Designing a nanobody against a bacterial single-stranded DNA-binding protein

The starting design was a nanobody (VHH) that could not be placed reliably on its target, a bacterial single-stranded DNA-binding protein.

Target sequence: MLNITATGNLVADPEQNTVQTSQGNLEVTKMRLLVNKKKGQEEIVTALDCSIWGNKGNPAMAYLKKGDQVTIAGAGNINTFTKQNGEAGASIEVNVQEYSLPPKPKEVNWQSSPRVPETNELPF

Starting nanobody: QVQLQESGGGLVQAGSSLRLACAATGSLEDIVTMGWYRQAPGKQRGMVAIITIRGTTNYADSVKGRFTISRDNAKNTVYLQMNSLKPEDTATYYCHASKLLIRGGFMGVDNYWGQGTQVTVSS

This is the structural model for those sequences.
Amino acid sequence: MLNITATGNLVADPEQNTVQTSQGNLEVTKMRLLVNKKKGQEEIVTALDCSIWGNKGNPAMAYLKKGDQVTIAGAGNINTFTKQNGEAGASIEVNVQEYSLPPKPKEVNWQSSPRVPETNELPF
Amino acid sequence: QVQLQESGGGLVQAGSSLRLACAATGSLEDIVTMGWYRQAPGKQRGMVAIITIRGTTNYADSVKGRFTISRDNAKNTVYLQMNSLKPEDTATYYCHASKLLIRGGFMGVDNYWGQGTQVTVSS
């Protein structure tokens, strides 16, 4: 069993997709975390490909943005592959069990959120 | 706590439209997402659409371009406009809300569900 705990910064906003299973559609929220470590005069960057399964990823979709510092904990795996140029590649994958959220912004609540496009088909 | 009440389900023919509504009442501060899930017989509940407090939306691939989620902040209501309905859309549709909690200095998430509304699409 490989457990990973890491703190890093998001490359981009989290994205949520669905995966069709035999039981129905399951949402998965994906985010890439960059972990920086200084080694002598060099800076080493480790990328973690994080997946958050089910509706527990919904807060990440609401609050996390590109550049945010996030701490994650979960089950790790190393996936190896051959790149299109023929070189070996690897990714560190994390099935996220827990993750941090940023502090709630001052005006972030349901009743004062930014405008959302209204449907053009609302009855009058 | 949070109570969610769905409405707008029914029996319609393929190609028709329906609009679902979910009215939220109770302690609504700290809700961060609302959305729609659906469950067909023999299946687990699956995501259809979510909308975040910041207005970001996400849809299941099978409904993109046909379904639109929206909200009316004044009424604390989220809508699902369902166009071009197919028999495969037949399911019980559940409203869902995610609420942030802080308990003893920990951040957590509570999930709230409505009772469901039936949508049946005949061929």
């Amino acid at each position: 069993m490989l457990n990973i705990t890491a703190t890093g910064n998001l490359v981009a906003d989290p994205e949520q997709n669905t995966v069709q299973t035999s039981q129905g559609n399951l949402e998965v929220t994906k985010m890439r975390l960059l972990v920086n470590k200084k080694k002598g005069q060099e800076e080493i960057v480790t990328a973690l490909d994080c997946s958050i399964w089910g509706n527990k990823g919904n807060p990440a979709m609401a609050y996390l943005k590109k550049g945010d510092q996030v701490t994650i904990a979960g089950a790790g795996n190393i996936n190896t592959f051959t790149k299109q140029n023929g070189e070996a590649g690897a990714s560190i994958e994390v099935n996220v069990q827990e993750y941090s959220l940023p502090p709630k912004p001052k005006e972030v609540n349901w009743q004062s959120s930014p405008r959302v496009p209204e449907t053009n088909e609302l009855p009058f | 706590q949070v109570q969610l009440q769905e409405s707008g389900g029914g029996l319609v023919q393929a190609g028709s439209s329906l609009r679902l509504a979910c009215a939220a009442t109770g302690s609504l501060e700290d809700i961060v997402t609302m959305g729609w899930y659906r469950q067909a017989p023999g299946k687990q509940r699956g995501m259809v659409a979510i909308i975040t407090i910041r207005g970001t939306t996400n849809y299941a691939d099978s409904v993109k371009g046909r379904f639109t989620i929206s909200r009316d902040n004044a009424k604390n209501t989220v809508y699902l406009q369902m166009n071009s309905l197919k028999p495969e859309d037949t399911a019980t549709y559940y409203c869902h809300a995610s609420k942030l909690l802080i308990r003893g200095g920990f951040m957590g998430v509570d999930n709230y569900w409505g009772q469901g509304t039936q949508v049946t699409v005949s061929s």

All structures and effects on binding described here came from computation, not from experiment. Residues are numbered sequentially along each chain, without an antibody numbering scheme. Each trial was made from, and compared with, the best design so far, called the parent.

1. Ser98His, in CDR3, sent computed binding sharply up. The nanobody now took a defined position, with His98 resting against target Asn55 and Pro59 in a helical stretch. An imidazole ring offers much more surface than serine, and it probably gave the loop a foothold there. This design became the parent.

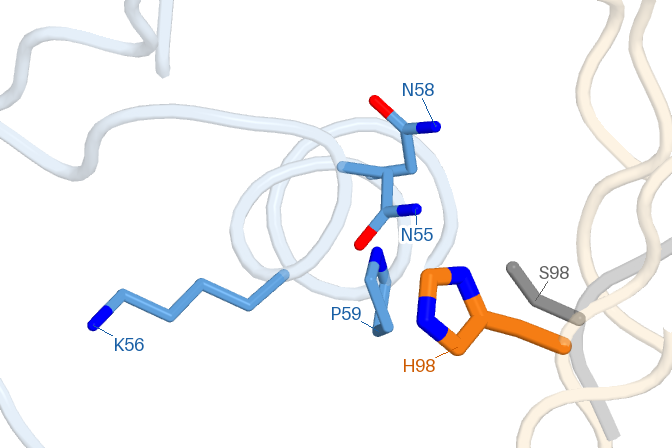
Ser98His with target Asn55, Lys56, Asn58 and Pro59, showing the old side chain in gray, the new one in orange and target residues in blue. In every panel, a dashed line is a polar contact in that particular model; some don't hold up in repeat predictions, and the text doesn't count them.

2. Leu101Ile, also in CDR3, was predicted to be tolerated, with no real gain. Neither isomer kept a lasting contact with the target, so the position of the branch presumably mattered little. The parent was kept.

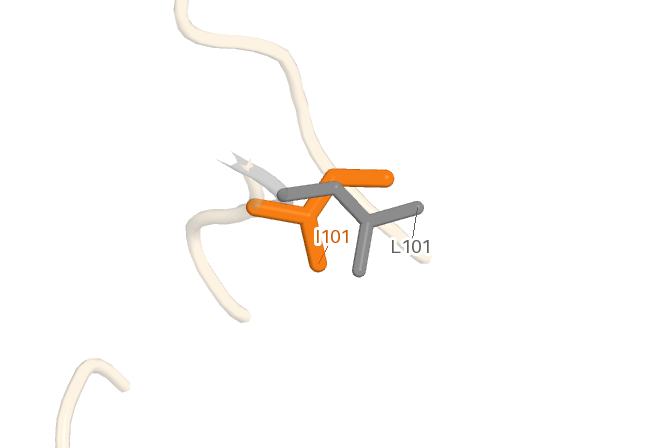
Leu101Ile, with no target residue near enough to be drawn.

3. Thr52Asp + Asn58Tyr, both in CDR2, was far inferior by the score and was discarded. In the parent, Thr52 lay against target Met61 and Ala62, and binder Asn58 hydrogen-bonded to target Gln16. The variant had no dependable binding position. A carboxylate beside nonpolar residues could be costly, as could a bulky ring in place of a hydrogen-bonding amide, but the two effects could not be separated.

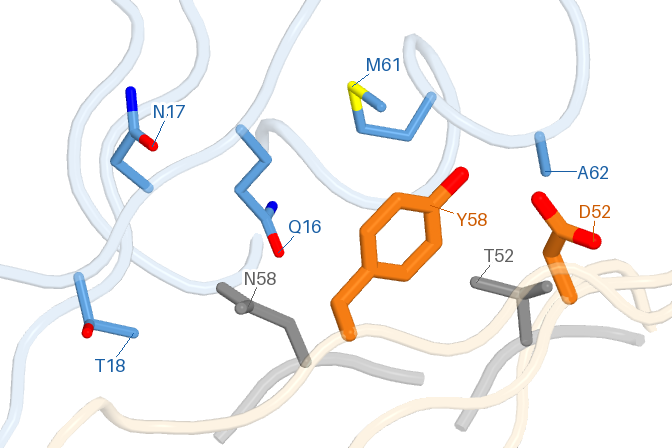
Thr52Asp + Asn58Tyr with target Gln16, Thr18, Met61 and Ala62.

4. Glu29Asn + Val32Ile, in CDR1, was expected to enhance affinity, and both substitutions were carried forward. Val32 had touched target Ala62, whereas the longer Ile32 reached Pro59 as well. Glu29 had no regular partner, and Asn29 only grazed target Glu107. Fuller hydrophobic packing and the removal of a negative charge near a glutamate were both plausible contributors.

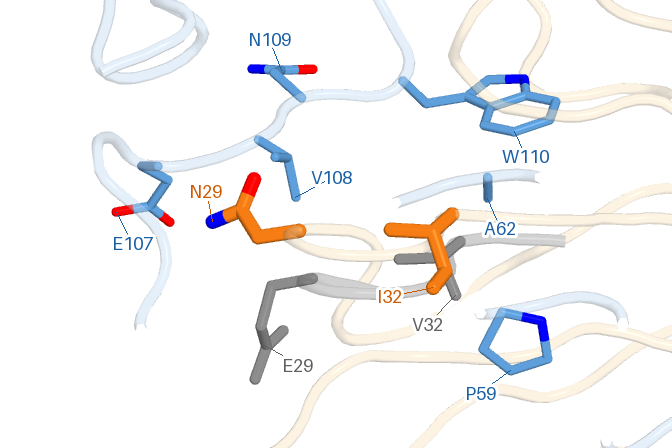
Glu29Asn + Val32Ile with target Pro59, Ala62, Glu107 and Trp110.

5. Ile31Leu + Thr52Val left computed binding about level, so the parent stayed. In CDR1, Ile31 had leaned on target Trp110, while Leu31 merely brushed it and Val108. Val52 preserved threonine's contacts with target Met61 and Ala62, and binder Arg54 moved a hydrogen bond from the backbone of Ala62 to that of Met61. Valine is shaped like threonine, which suggested that position 52 did not depend on its hydroxyl.

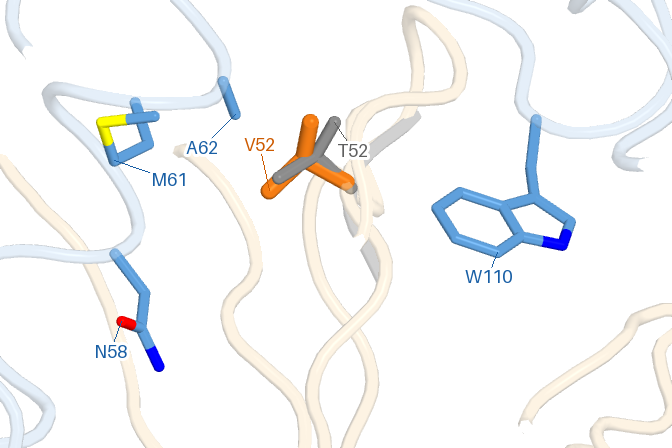
Thr52Val with target Asn58, Met61, Ala62 and Trp110.

6. Ile51Val, in CDR2, made no appreciable difference to predicted binding and was not adopted. Ile51 had sat against target Trp110, and Val51 met target Val116 instead. One nonpolar contact apparently served about as well as the other.

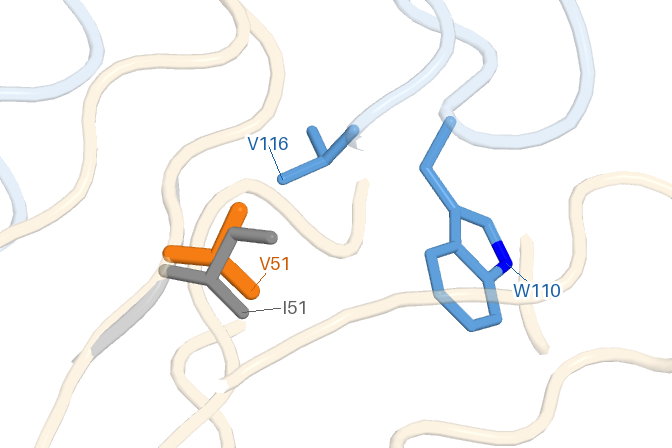
Ile51Val with target Trp110 and Val116.

7. With Val109Ile, in CDR3, predicted binding was weaker. Isoleucine retained valine's contact with target Pro59 and added one with target Leu101, but framework Asp61 lost its hydrogen bond to target Thr18. The local contacts did not explain the decline, although the extra bulk may have nudged the nanobody at a cost elsewhere. Val109 was retained.

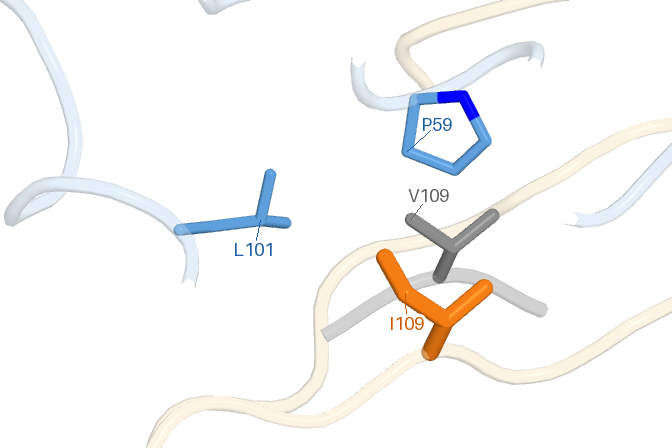
Val109Ile with target Pro59 and Leu101.

8. Arg54Ser, in CDR2, was expected to reduce affinity and was set aside. Arg54 had hydrogen-bonded to the backbone of target Ala62, Tyr63 and Leu64 while lying against Ala62, Tyr63 and Lys65. Serine gave all this up for a glancing contact with target Pro114, and a new hydrogen bond from binder Asn76 to target Gln111 did not compensate. Arginine's reach and hydrogen-bond donors seemed to outweigh any repulsion from Lys65.

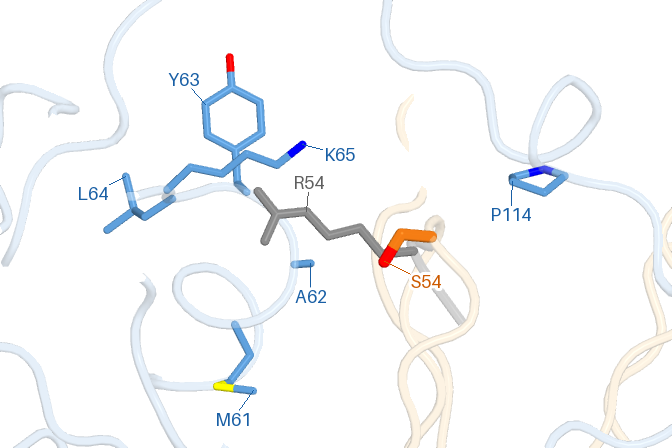
Arg54Ser with target Ala62, Tyr63, Leu64, Lys65 and Pro114.

9. Thr33Asp + Arg54Asn was predicted to be severely damaging, and the parent stood. Thr33, in CDR1, had rested on target Asn58, and Arg54 had held the target backbone, but the variant could no longer be placed with confidence. Losing arginine probably contributed, as in trial 8. Bringing a charged aspartate into the interface may have added a further penalty.

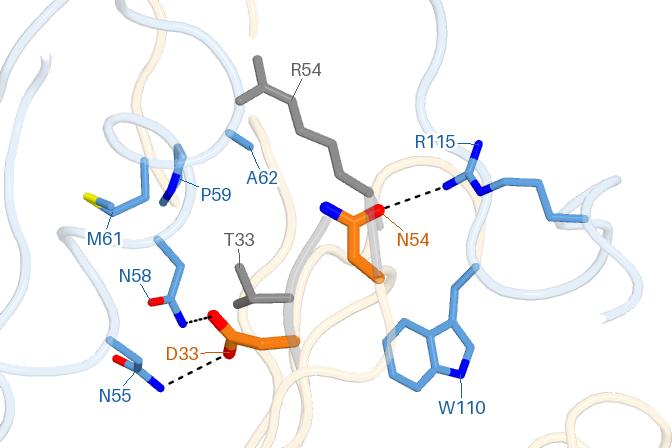
Thr33Asp + Arg54Asn with target Asn55, Asn58, Met61 and Ala62.

10. After Ile32Val + Thr52Ser, computed binding went steeply down, and the pair was rejected. Ile32 and Thr52 had together covered target Pro59, Met61 and Ala62. With each shortened by a methyl group, no reliable arrangement remained. Val32 had supported a defined complex in an earlier parent, so suspicion fell on Ser52 or on the combined loss of packing.

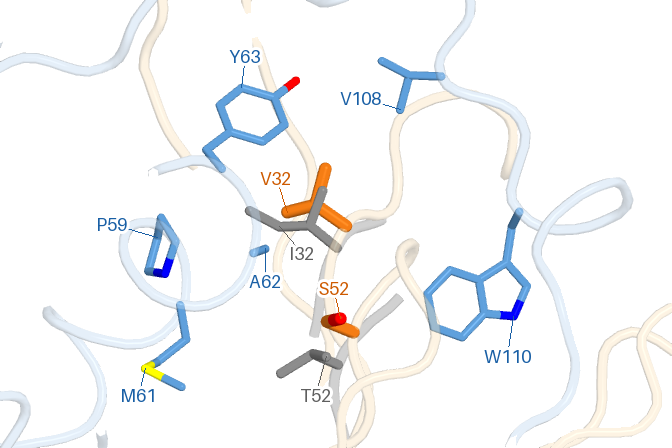
Ile32Val + Thr52Ser with target Pro59, Met61, Ala62 and Tyr63.

11. Asp30Thr + Ile102Arg was predicted to be advantageous and gave the new parent. In CDR1, Asp30 had formed a salt bridge with target Lys104 but also lay near the like-charged Glu107. Thr30 shed both interactions and still touched target Val108. In CDR3, Ile102 had skimmed Lys104, and Arg102 found no steady partner. Elsewhere, binder Asn29 and Arg71 gained backbone-to-backbone hydrogen bonds with target Trp110 and Val116, respectively. Binder Asn76 also bonded to target Gln111, while binder Met107 left target Pro103. A neutral residue 30 may have let CDR1 settle better, but neither substitution was tested alone.

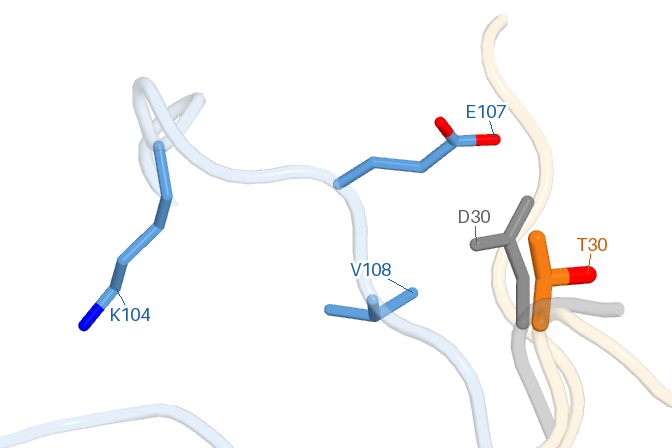
Asp30Thr with target Lys104, Glu107 and Val108.

12. Leu28Ser, in CDR1, was about equal to the parent by the score and was not kept. Serine gave up leucine's contact with target Gln111. Binder Thr30, Asp61 and Asn73 also lost interactions with target Val108, Thr18 and Gln111, respectively, while Met107 regained target Pro103. The contacts did not show why these losses cost so little.

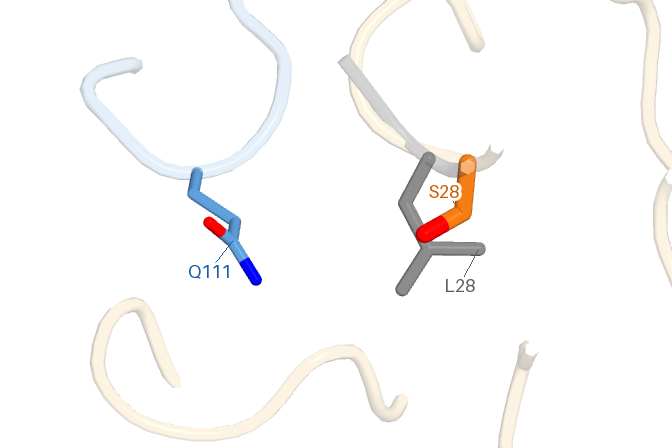
Leu28Ser with target Gln111.

13. Asn111Asp, in CDR3, was predicted to be neutral, leaving the parent in place. Asn111 had made only faint contact with target Asn55, and aspartate made none that lasted, although binder Val109 picked up target Leu101. A charge at this peripheral position could probably remain in water.

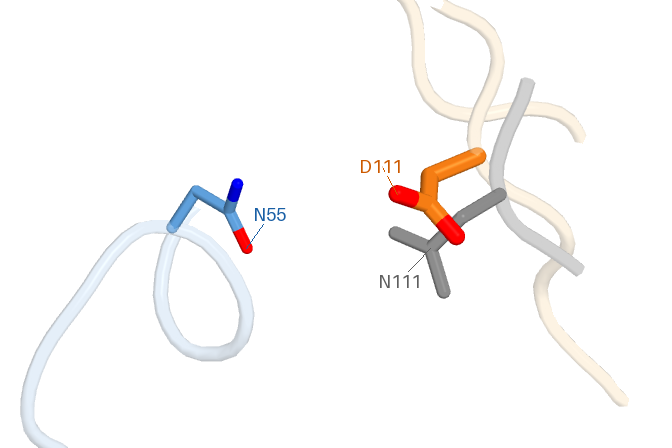
Asn111Asp with target Asn55.

14. Asn111Gln left expected affinity essentially unchanged and was not carried forward. The longer amide turned the faint contact with target Asn55 into a hydrogen bond. Such a bond at the edge of an interface may do little more than replace one with water.

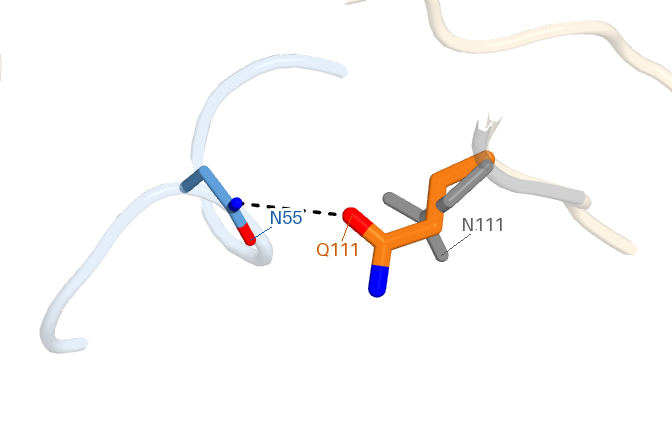
Asn111Gln with target Asn55.

15. Asn29Pro + His98Ser made predicted binding much weaker and was discarded. Proline, which constrains the backbone and lacks an amide hydrogen, lost the backbone bond from Asn29 to target Trp110 and only brushed that region. Ser98 gave up histidine's packing against target Asn55 and Pro59 for a light touch on Asn58. Other contacts shifted too: binder Ile32 exchanged target Ala62 for Tyr63, and binder Tyr37 left target Asn55. Trial 1 pointed to the loss of histidine as a likely cause, but proline's share was unknown.

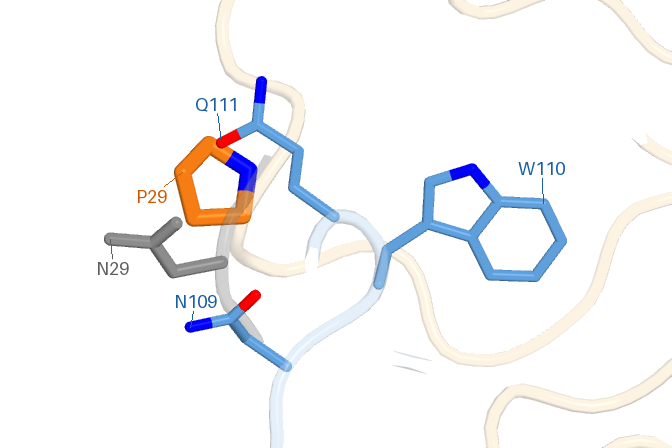
Asn29Pro with target Asn109, Trp110 and Gln111.

The best design overall came from trial 11 and carried Glu29Asn + Asp30Thr + Val32Ile + Ser98His + Ile102Arg. It was far superior to the start by the score, and its interface was predicted with confidence.

Final nanobody: QVQLQESGGGLVQAGSSLRLACAATGSLNTIITMGWYRQAPGKQRGMVAIITIRGTTNYADSVKGRFTISRDNAKNTVYLQMNSLKPEDTATYYCHAHKLLRRGGFMGVDNYWGQGTQVTVSS

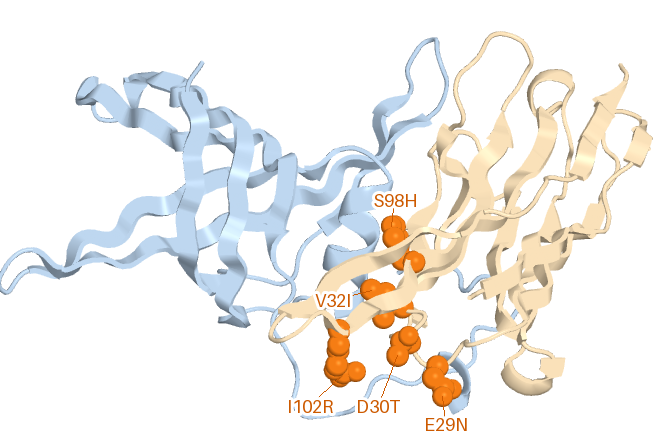
The whole final complex, with the target in pale blue, the binder in pale orange and the side chains that differ from the start as orange spheres.

The predictions favored a binder that fitted closely over the target's helical stretch from Asn55 to Tyr63. On the binder, this meant a histidine ring at 98 against target Asn55 and Pro59, and a compact branched residue, threonine or valine, at 52 against target Met61 and Ala62. It also meant a long hydrogen-bond donor, arginine, at 54 to reach the target backbone, and valine in preference to isoleucine at 109. Hydrophobic Ile32 and neutral residues at 29 and 30, near target Glu107, were favored as members of paired substitutions.

In the final model, CDR1 and CDR2 also gathered around target Trp110. Framework residues such as Tyr37, Arg71 and Asn73 added hydrogen bonds, though they were never varied. Binder positions 28, 51, 101 and 111 accepted the substitutions tried without benefit.

The predictions argued against serine at binder positions 54 and 98. Less certainly, because these came in pairs, they disfavored aspartate at 33 or 52, serine at 52, asparagine at 54, tyrosine at 58 and proline at 29. An added contact alone, as at 109 or 111, did not ensure stronger predicted binding.